User: The target is sulfurtransferase complex subunit TusD from Thalassotalea.

Target sequence: MKTIAVMITSSPLSNLTATSIALVEQLAARYDTEVIGVFFYQEGALNASASTAIPADEYQTIKQWQTLHQAHSIPLHLCITAAEKRGLSDDWQDSTNILPEFTVSGLGEFVSLYSAADQVIQL

Starting antibody Fv, with heavy (HC) and light (LC) chains each numbered sequentially: VH: EVQLVESGGGLVQPGGSLRLSCAASGFEIEIFQMNWVRQAPGKGLEWVSYIFLFDIGTYYADSVKGRFTISRDNAKNSLYLQMNSLRAEDTAVYYCARLPSAGFISLSDELDHYWGQGTLVTVSS VL: DIVMTQSPLSLPVTPGEPASISCRSSQSLLDILGLNALDWYLQKPGQSPQLLIYLASNRASGVPDRFSGSGSGTDFTLKISRVEAEDVGVYYCMQSLNLPTFGQGTRLEIK

Backbone model:
């Protein structure tokens, strides 16, 4: 069993997003690999926004991450500093604009993923 | 446009110290493994040191451990190499390089190969 | 550390003829995606290294198609189908599976 961590730095609207999600799904479906977490940094933080409205006729990036999380129990880690720089907060008055499938994390969580993973894939 | 520009090389006596700088532009160095690689006159390339992304680790070739210290200032987007207790065998051109990260696989691997022009360090009495 | 061994170390070539450079690693460079973390550089006289081939067999942007890379696991080859005068320099293989390491270099010269 090989453990894989993924770091996402591209926005949900990037041309590479469909490929990135398909790769994570393929790795999670292999019996000889486990995706132990996905860490969202830089523009990748926008994948966790509850406020993103993707037109129905475009690739539904946000729904795909939610489906991967639910189907494979993949932890989705949102970097707190990257999120705050982009207007995302889990302490926004009495609510949050971060999707519930994402866990707010710091760079220490990325360090933990890196240390536990056999391979890291950056997308 | 990605650029790496080294500076700080020069002539120094054995036992002396020198600090090299590398100014990066076109990308944020915080999220990449940044390296120093040296080349002695007429010799091959020798990896010297790297600093891992998010500053979570520094690594050194055995030949420089305890004498050289790699660091970066993410606010200035700059990489540094502090060289102490210099020896004649440290004479080389020193390159700043962005190379693929240890333990990483990137689908855009071609884009993880950037080198500066190099800066010459001469250690001589 | 992964040790990279190149041969030959000196390669005099007549212009227009083929050249071949071998690189061997002390352990497999094959990753989980089936890609080989092996790159080839050319360092022309007085210049910094420039990427020729990445992931064993892919030509970098702007590299002429007379350059090709092949091999997998521990044994890799760079080929130049017809050497030109501008190809003079030192060729290095580098692995990036972990701590970057280089072959000793192959000096290609026109004889």

All structures and binding outcomes here are computed predictions, not laboratory measurements.

What happens when LC leucine 33 is changed to tyrosine?

Expert: Predicted binding is much weaker. The leucine, in CDR-L1, rests against Ile121 on a target strand. With tyrosine the antibody cannot be placed reliably, so a poor fit for the larger, more polar ring is only an inference.

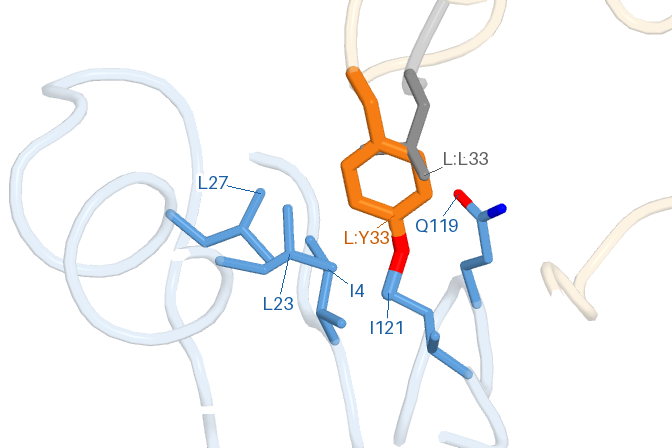
LC leucine 33 to tyrosine, with the old side chain in gray, the new one in orange, and target residues including Leu23, Gln119 and Ile121 in blue. Here and below, any dashes link polar atoms that lie close in one sampled model; a bond that most other predictions lack is treated as absent in the text.

User: What about HC phenylalanine 54 to asparagine?

Expert: The predicted effect is neutral. In CDR-H2, the phenylalanine lies against a largely hydrophobic target patch of Met7, Tyr41, Leu107 and Phe110, whereas asparagine finds no lasting partner. CDR-H1 rearranges its contacts, with HC Glu28 gaining a salt bridge to target Lys85, which may offset the loss. The starting design remains the current lead.

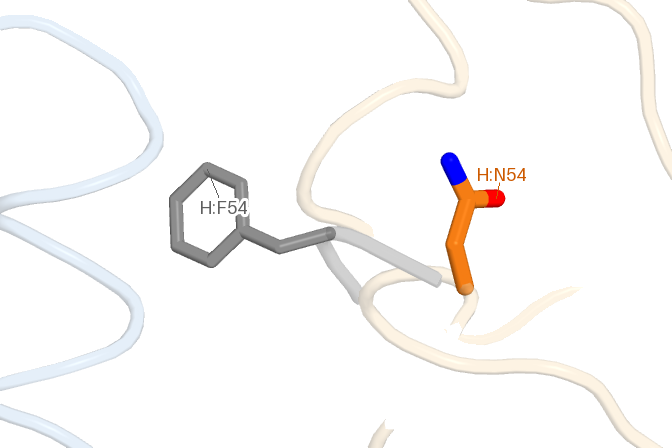
HC phenylalanine 54 to asparagine, with the old binder overlaid on the new pose and no target residue near enough to draw.

User: How does LC leucine 33 to glutamate fare?

Expert: It is strongly disfavored by the calculation. No dependable binding geometry emerges. A charged carboxylate is plausibly a poor replacement for leucine beside the target's nonpolar Ile121.

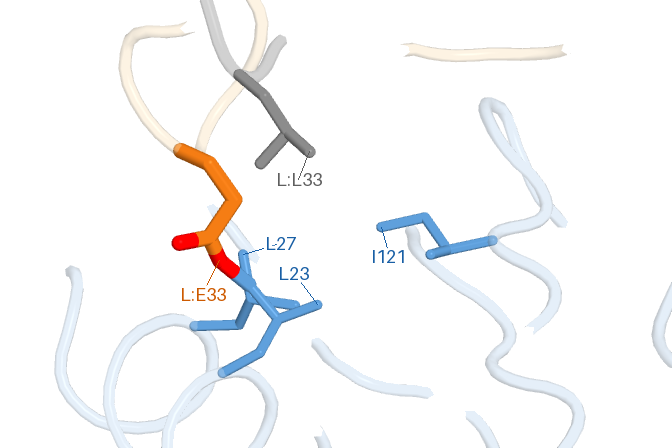
LC leucine 33 to glutamate, near target Leu23, Leu27 and Ile121.

User: And HC phenylalanine 54 to methionine?

Expert: Predicted binding is about the same. Flexible and hydrophobic, methionine still reaches target Tyr41, Leu107 and Phe110, though not Met7. It seems an adequate substitute for the ring, but the edit is not carried forward.

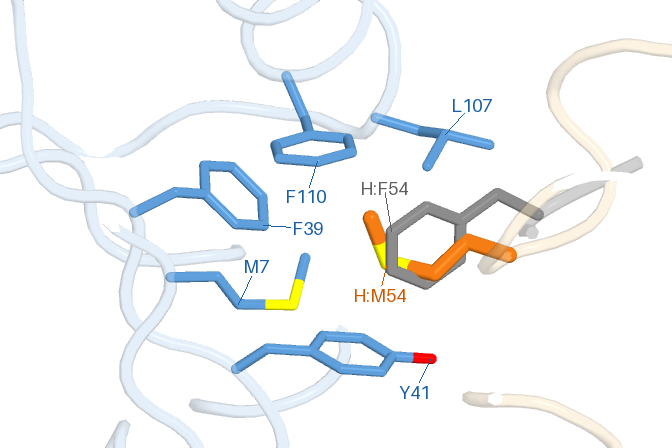
HC phenylalanine 54 to methionine, with target Met7, Tyr41, Leu107 and Phe110.

User: Suppose a candidate combines LC aspartate 31 to glutamate with LC leucine 33 to aspartate?

Expert: It is expected to be a much weaker binder. In the current lead, LC Asp31 only grazes target Gln119 and LC Leu33 meets Ile121; the candidate's own contacts are too uncertain to describe. The edits cannot be separated, although the result resembles the earlier one with an acid at LC position 33.

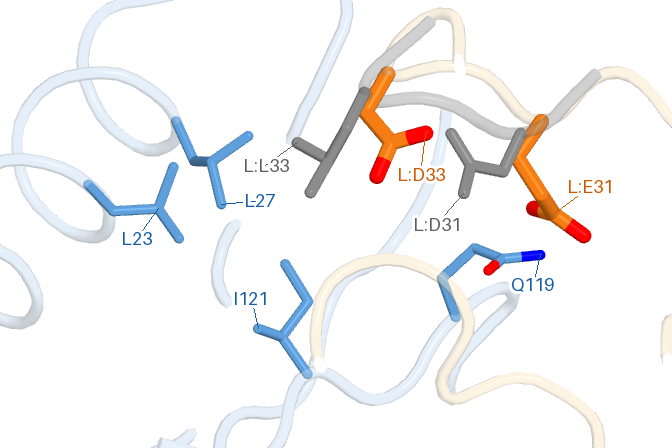
LC aspartate 31 to glutamate and leucine 33 to aspartate, overlaid on the earlier pose beside target Leu23, Leu27, Gln119 and Ile121.

User: What does HC phenylalanine 54 to tyrosine do?

Expert: The predicted effect is negative. Tyrosine adds only a hydroxyl to the ring that meets target Met7, Tyr41, Leu107 and Phe110, yet the complex has no trustworthy arrangement. Since asparagine is tolerated, polarity alone is an unlikely cause. The longer, rigid side chain may be hard to accommodate.

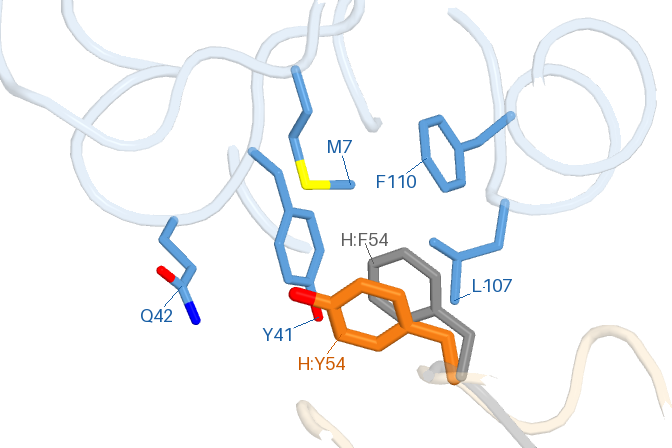
HC phenylalanine 54 to tyrosine, among target Met7, Tyr41, Gln42, Leu107 and Phe110.

User: How about HC phenylalanine 52 to glutamine?

Expert: Predicted binding is stronger, and this candidate becomes the current lead. The CDR-H2 phenylalanine leans on Tyr114 in a target helix. Glutamine keeps that contact and adds a hydrogen bond to the same tyrosine, which probably contributes to the gain.

Elsewhere, HC Ile56 also reaches target Tyr114 and the LC Ile32 backbone bonds to target Gln119, while HC Glu30 loses its bond to target Tyr41.

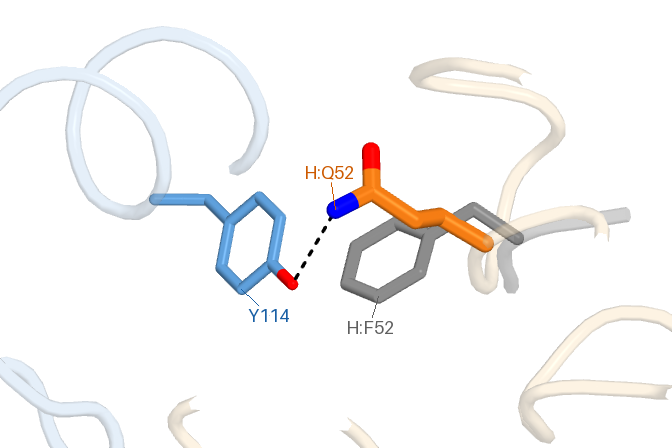
HC phenylalanine 52 to glutamine, beside target Tyr114.

User: With HC Gln52 in place, what comes of HC phenylalanine 54 to tyrosine?

Expert: The calculation strongly disfavors it. Phenylalanine here touches target Tyr41, Leu107 and Phe110, and tyrosine again leaves the antibody's placement unresolved. The same result in both backgrounds suggests that the hydroxylated ring itself is the difficulty.

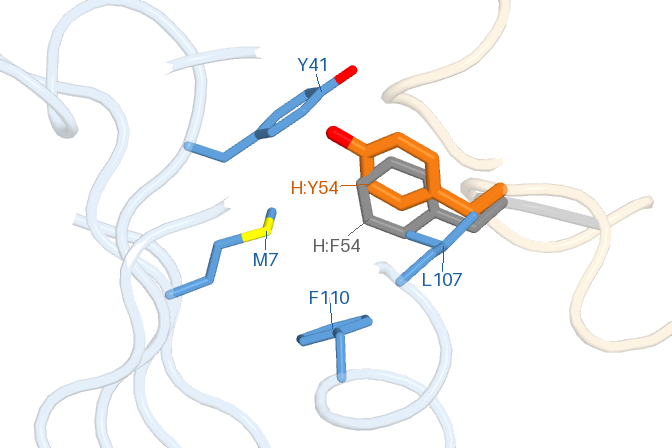
HC phenylalanine 54 to tyrosine, superposed on the earlier pose with target Met7, Tyr41, Leu107 and Phe110.

User: And HC phenylalanine 54 to serine?

Expert: The predicted effect is large and positive, so serine joins HC Gln52 in the current lead. The small side chain gives up target Tyr41, Leu107 and Phe110 for Val111, and the antibody shifts. HC Glu28 now hydrogen-bonds to target Tyr41 through both backbone and side chain, and the HC Gly26 backbone bonds to target Gln42.

Some packing is lost, between HC Ile56 and target Val111 and between HC Ile105 and target Gln119 and Ile121. The benefit may therefore come from the new orientation more than from serine's own contact.

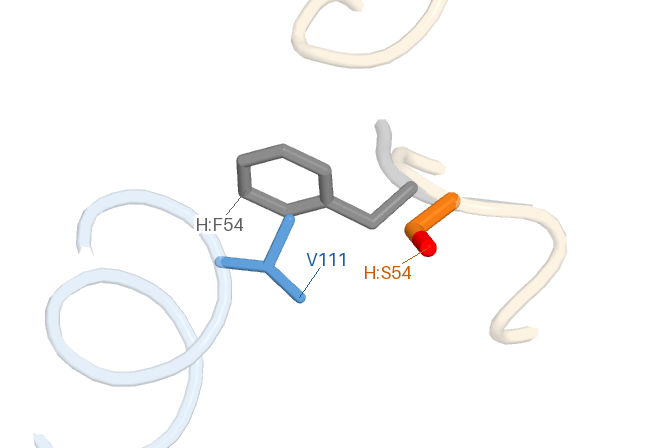
HC phenylalanine 54 to serine near target Val111, with the old binder overlaid on the new pose.

User: What is the effect of HC isoleucine 105 to asparagine?

Expert: Predicted binding is weaker. With either side chain, this CDR-H3 position forms backbone hydrogen bonds with Val120 and Gln122 on the target strand, so the contacts do not explain the drop. One possibility is that beta-branched isoleucine better supports an extended backbone.

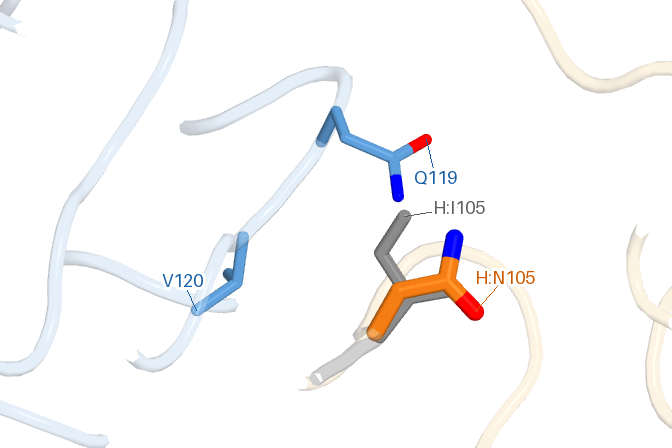
HC isoleucine 105 to asparagine, alongside target Gln119 and Val120.

User: What about HC phenylalanine 32 to tyrosine together with HC glycine 103 to phenylalanine?

Expert: This candidate is expected to bind much more weakly. In CDR-H1, the tyrosine keeps the contact with target Met7 but trades Tyr41 for a hydrogen bond to Gln122. In CDR-H3, the new phenylalanine retains glycine's backbone bond to target Val120 and presses against Tyr114, Asp118, Gln119 and Val120.

Meanwhile, target Tyr114 loses its hydrogen bond from HC Gln52 and its contact with HC Ile56. The added ring may disturb CDR-H2, but neither edit can be blamed alone.

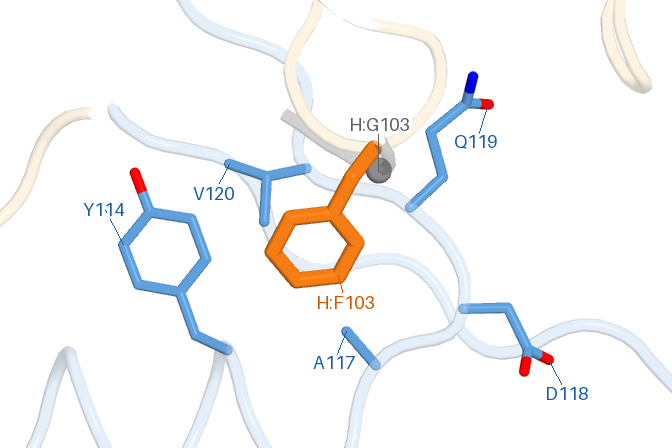
HC glycine 103 to phenylalanine, with target Tyr114, Asp118, Gln119 and Val120.

User: And HC serine 54 to phenylalanine with HC glycine 103 to lysine?

Expert: The pair is favored by the calculation and gives the new current lead. The antibody shifts again, returning HC Phe54 to target Met7, Tyr41, Leu107 and Phe110, and CDR-H1 resumes its starting hydrogen bonds. Lysine keeps the backbone bond to target Val120, lies along Tyr114, and hydrogen-bonds to the backbone of Tyr114 and Ala117. Its amino group plausibly suits the carbonyls exposed where the target helix ends.

The edits arrive together, but only the lysine distinguishes this candidate from the earlier lead with HC Gln52 and HC Phe54, which suggests that it helps.

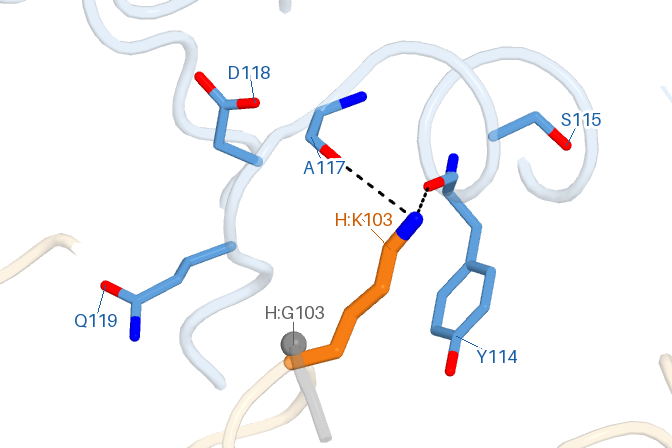
HC glycine 103 to lysine, with target Tyr114, Ser115, Ala117, Asp118 and Gln119.

User: How does a candidate with HC alanine 102 to glycine and HC phenylalanine 104 to asparagine compare?

Expert: Its predicted binding is weaker. The alanine's backbone bond to target Gln119 fades to a glancing contact with glycine. Asparagine hydrogen-bonds to target Tyr114 but gives up the ring's packing against Met7, Val120 and Gln122.

Although some bonds form elsewhere, HC Ile105, Ser106 and Leu107 all lose hydrogen bonds to target Gln122. CDR-H3 appears to loosen from the strand, whether through the missing ring, glycine's flexibility or both.

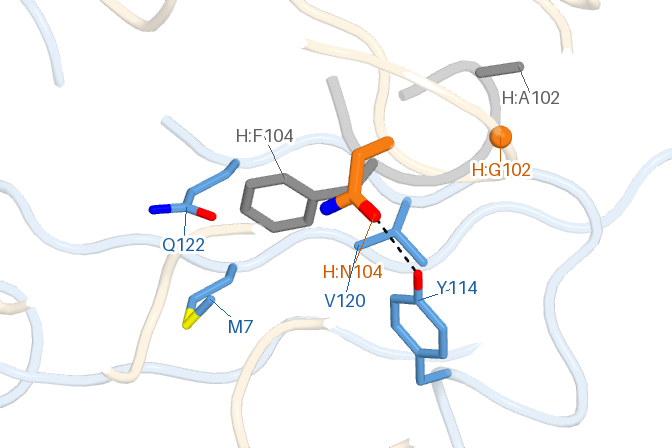
HC alanine 102 to glycine and phenylalanine 104 to asparagine, with target Met7, Tyr114, Val120 and Gln122.

User: What happens with HC lysine 103 to phenylalanine?

Expert: The predicted effect is strongly negative. The backbone bond to target Val120 survives, and the ring touches Tyr114, Asp118, Gln119 and Val120. It cannot, however, replace lysine's hydrogen bonds to the target backbone at Tyr114 and Ala117. This single edit suggests that a hydrogen-bond donor is worth more here than broader packing.

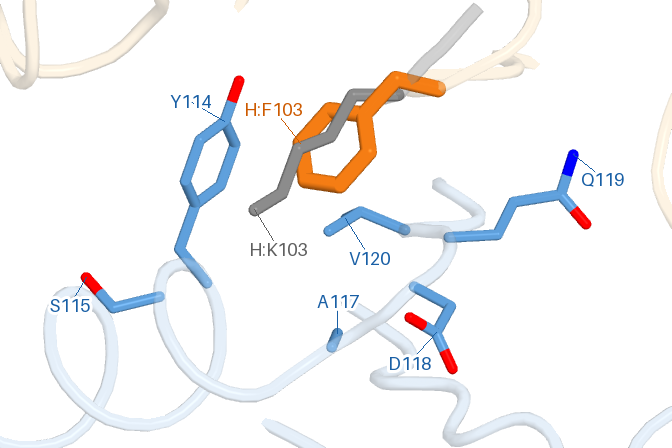
HC lysine 103 to phenylalanine, with target Tyr114, Ala117, Asp118, Gln119 and Val120.

User: Which design is best overall, and what does this target want from a binder?

Expert: The best carries HC phenylalanine 52 to glutamine and HC glycine 103 to lysine, with HC position 54 back at phenylalanine. Its predicted binding is much stronger than the starting design's, and its interface is modelled with confidence.

Final sequence: VH: EVQLVESGGGLVQPGGSLRLSCAASGFEIEIFQMNWVRQAPGKGLEWVSYIQLFDIGTYYADSVKGRFTISRDNAKNSLYLQMNSLRAEDTAVYYCARLPSAKFISLSDELDHYWGQGTLVTVSS VL: DIVMTQSPLSLPVTPGEPASISCRSSQSLLDILGLNALDWYLQKPGQSPQLLIYLASNRASGVPDRFSGSGSGTDFTLKISRVEAEDVGVYYCMQSLNLPTFGQGTRLEIK

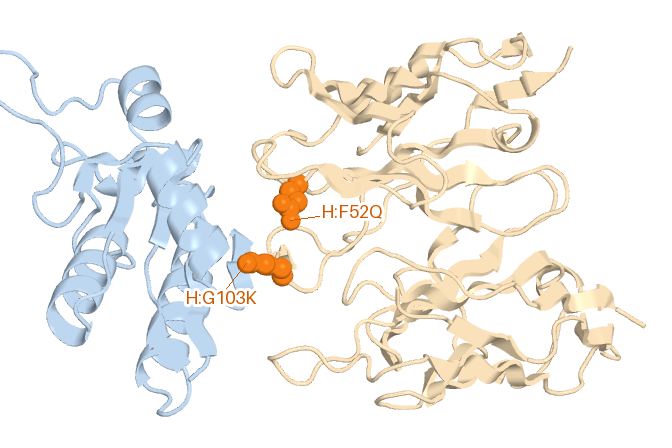
The whole final complex, with the target in pale blue, the binder in pale orange, and the side chains that differ from the start as orange spheres.

The predictions favor a CDR-H3 that pairs with the target strand, using the backbones of HC residues 103, 105 and 107 to bond with target Val120 and Gln122. Isoleucine is preferred to asparagine at HC 105, and HC Ala102 with HC Phe104 is preferred to the glycine and asparagine pair.

Around target Tyr114, they favor side chains that both pack and hydrogen-bond: glutamine at HC 52 and lysine at HC 103. Phenylalanine does less well at either position.

At HC 54, phenylalanine or methionine can cover the target patch around Tyr41, Leu107 and Phe110, but that coverage is optional. Asparagine is neutral, and serine is strongly favored in a shifted pose, though it is untested alongside HC Lys103. Tyrosine is the residue to avoid there.

At LC 33, near target Gln119 and Ile121, the predictions favor keeping leucine and avoiding tyrosine or an acidic side chain.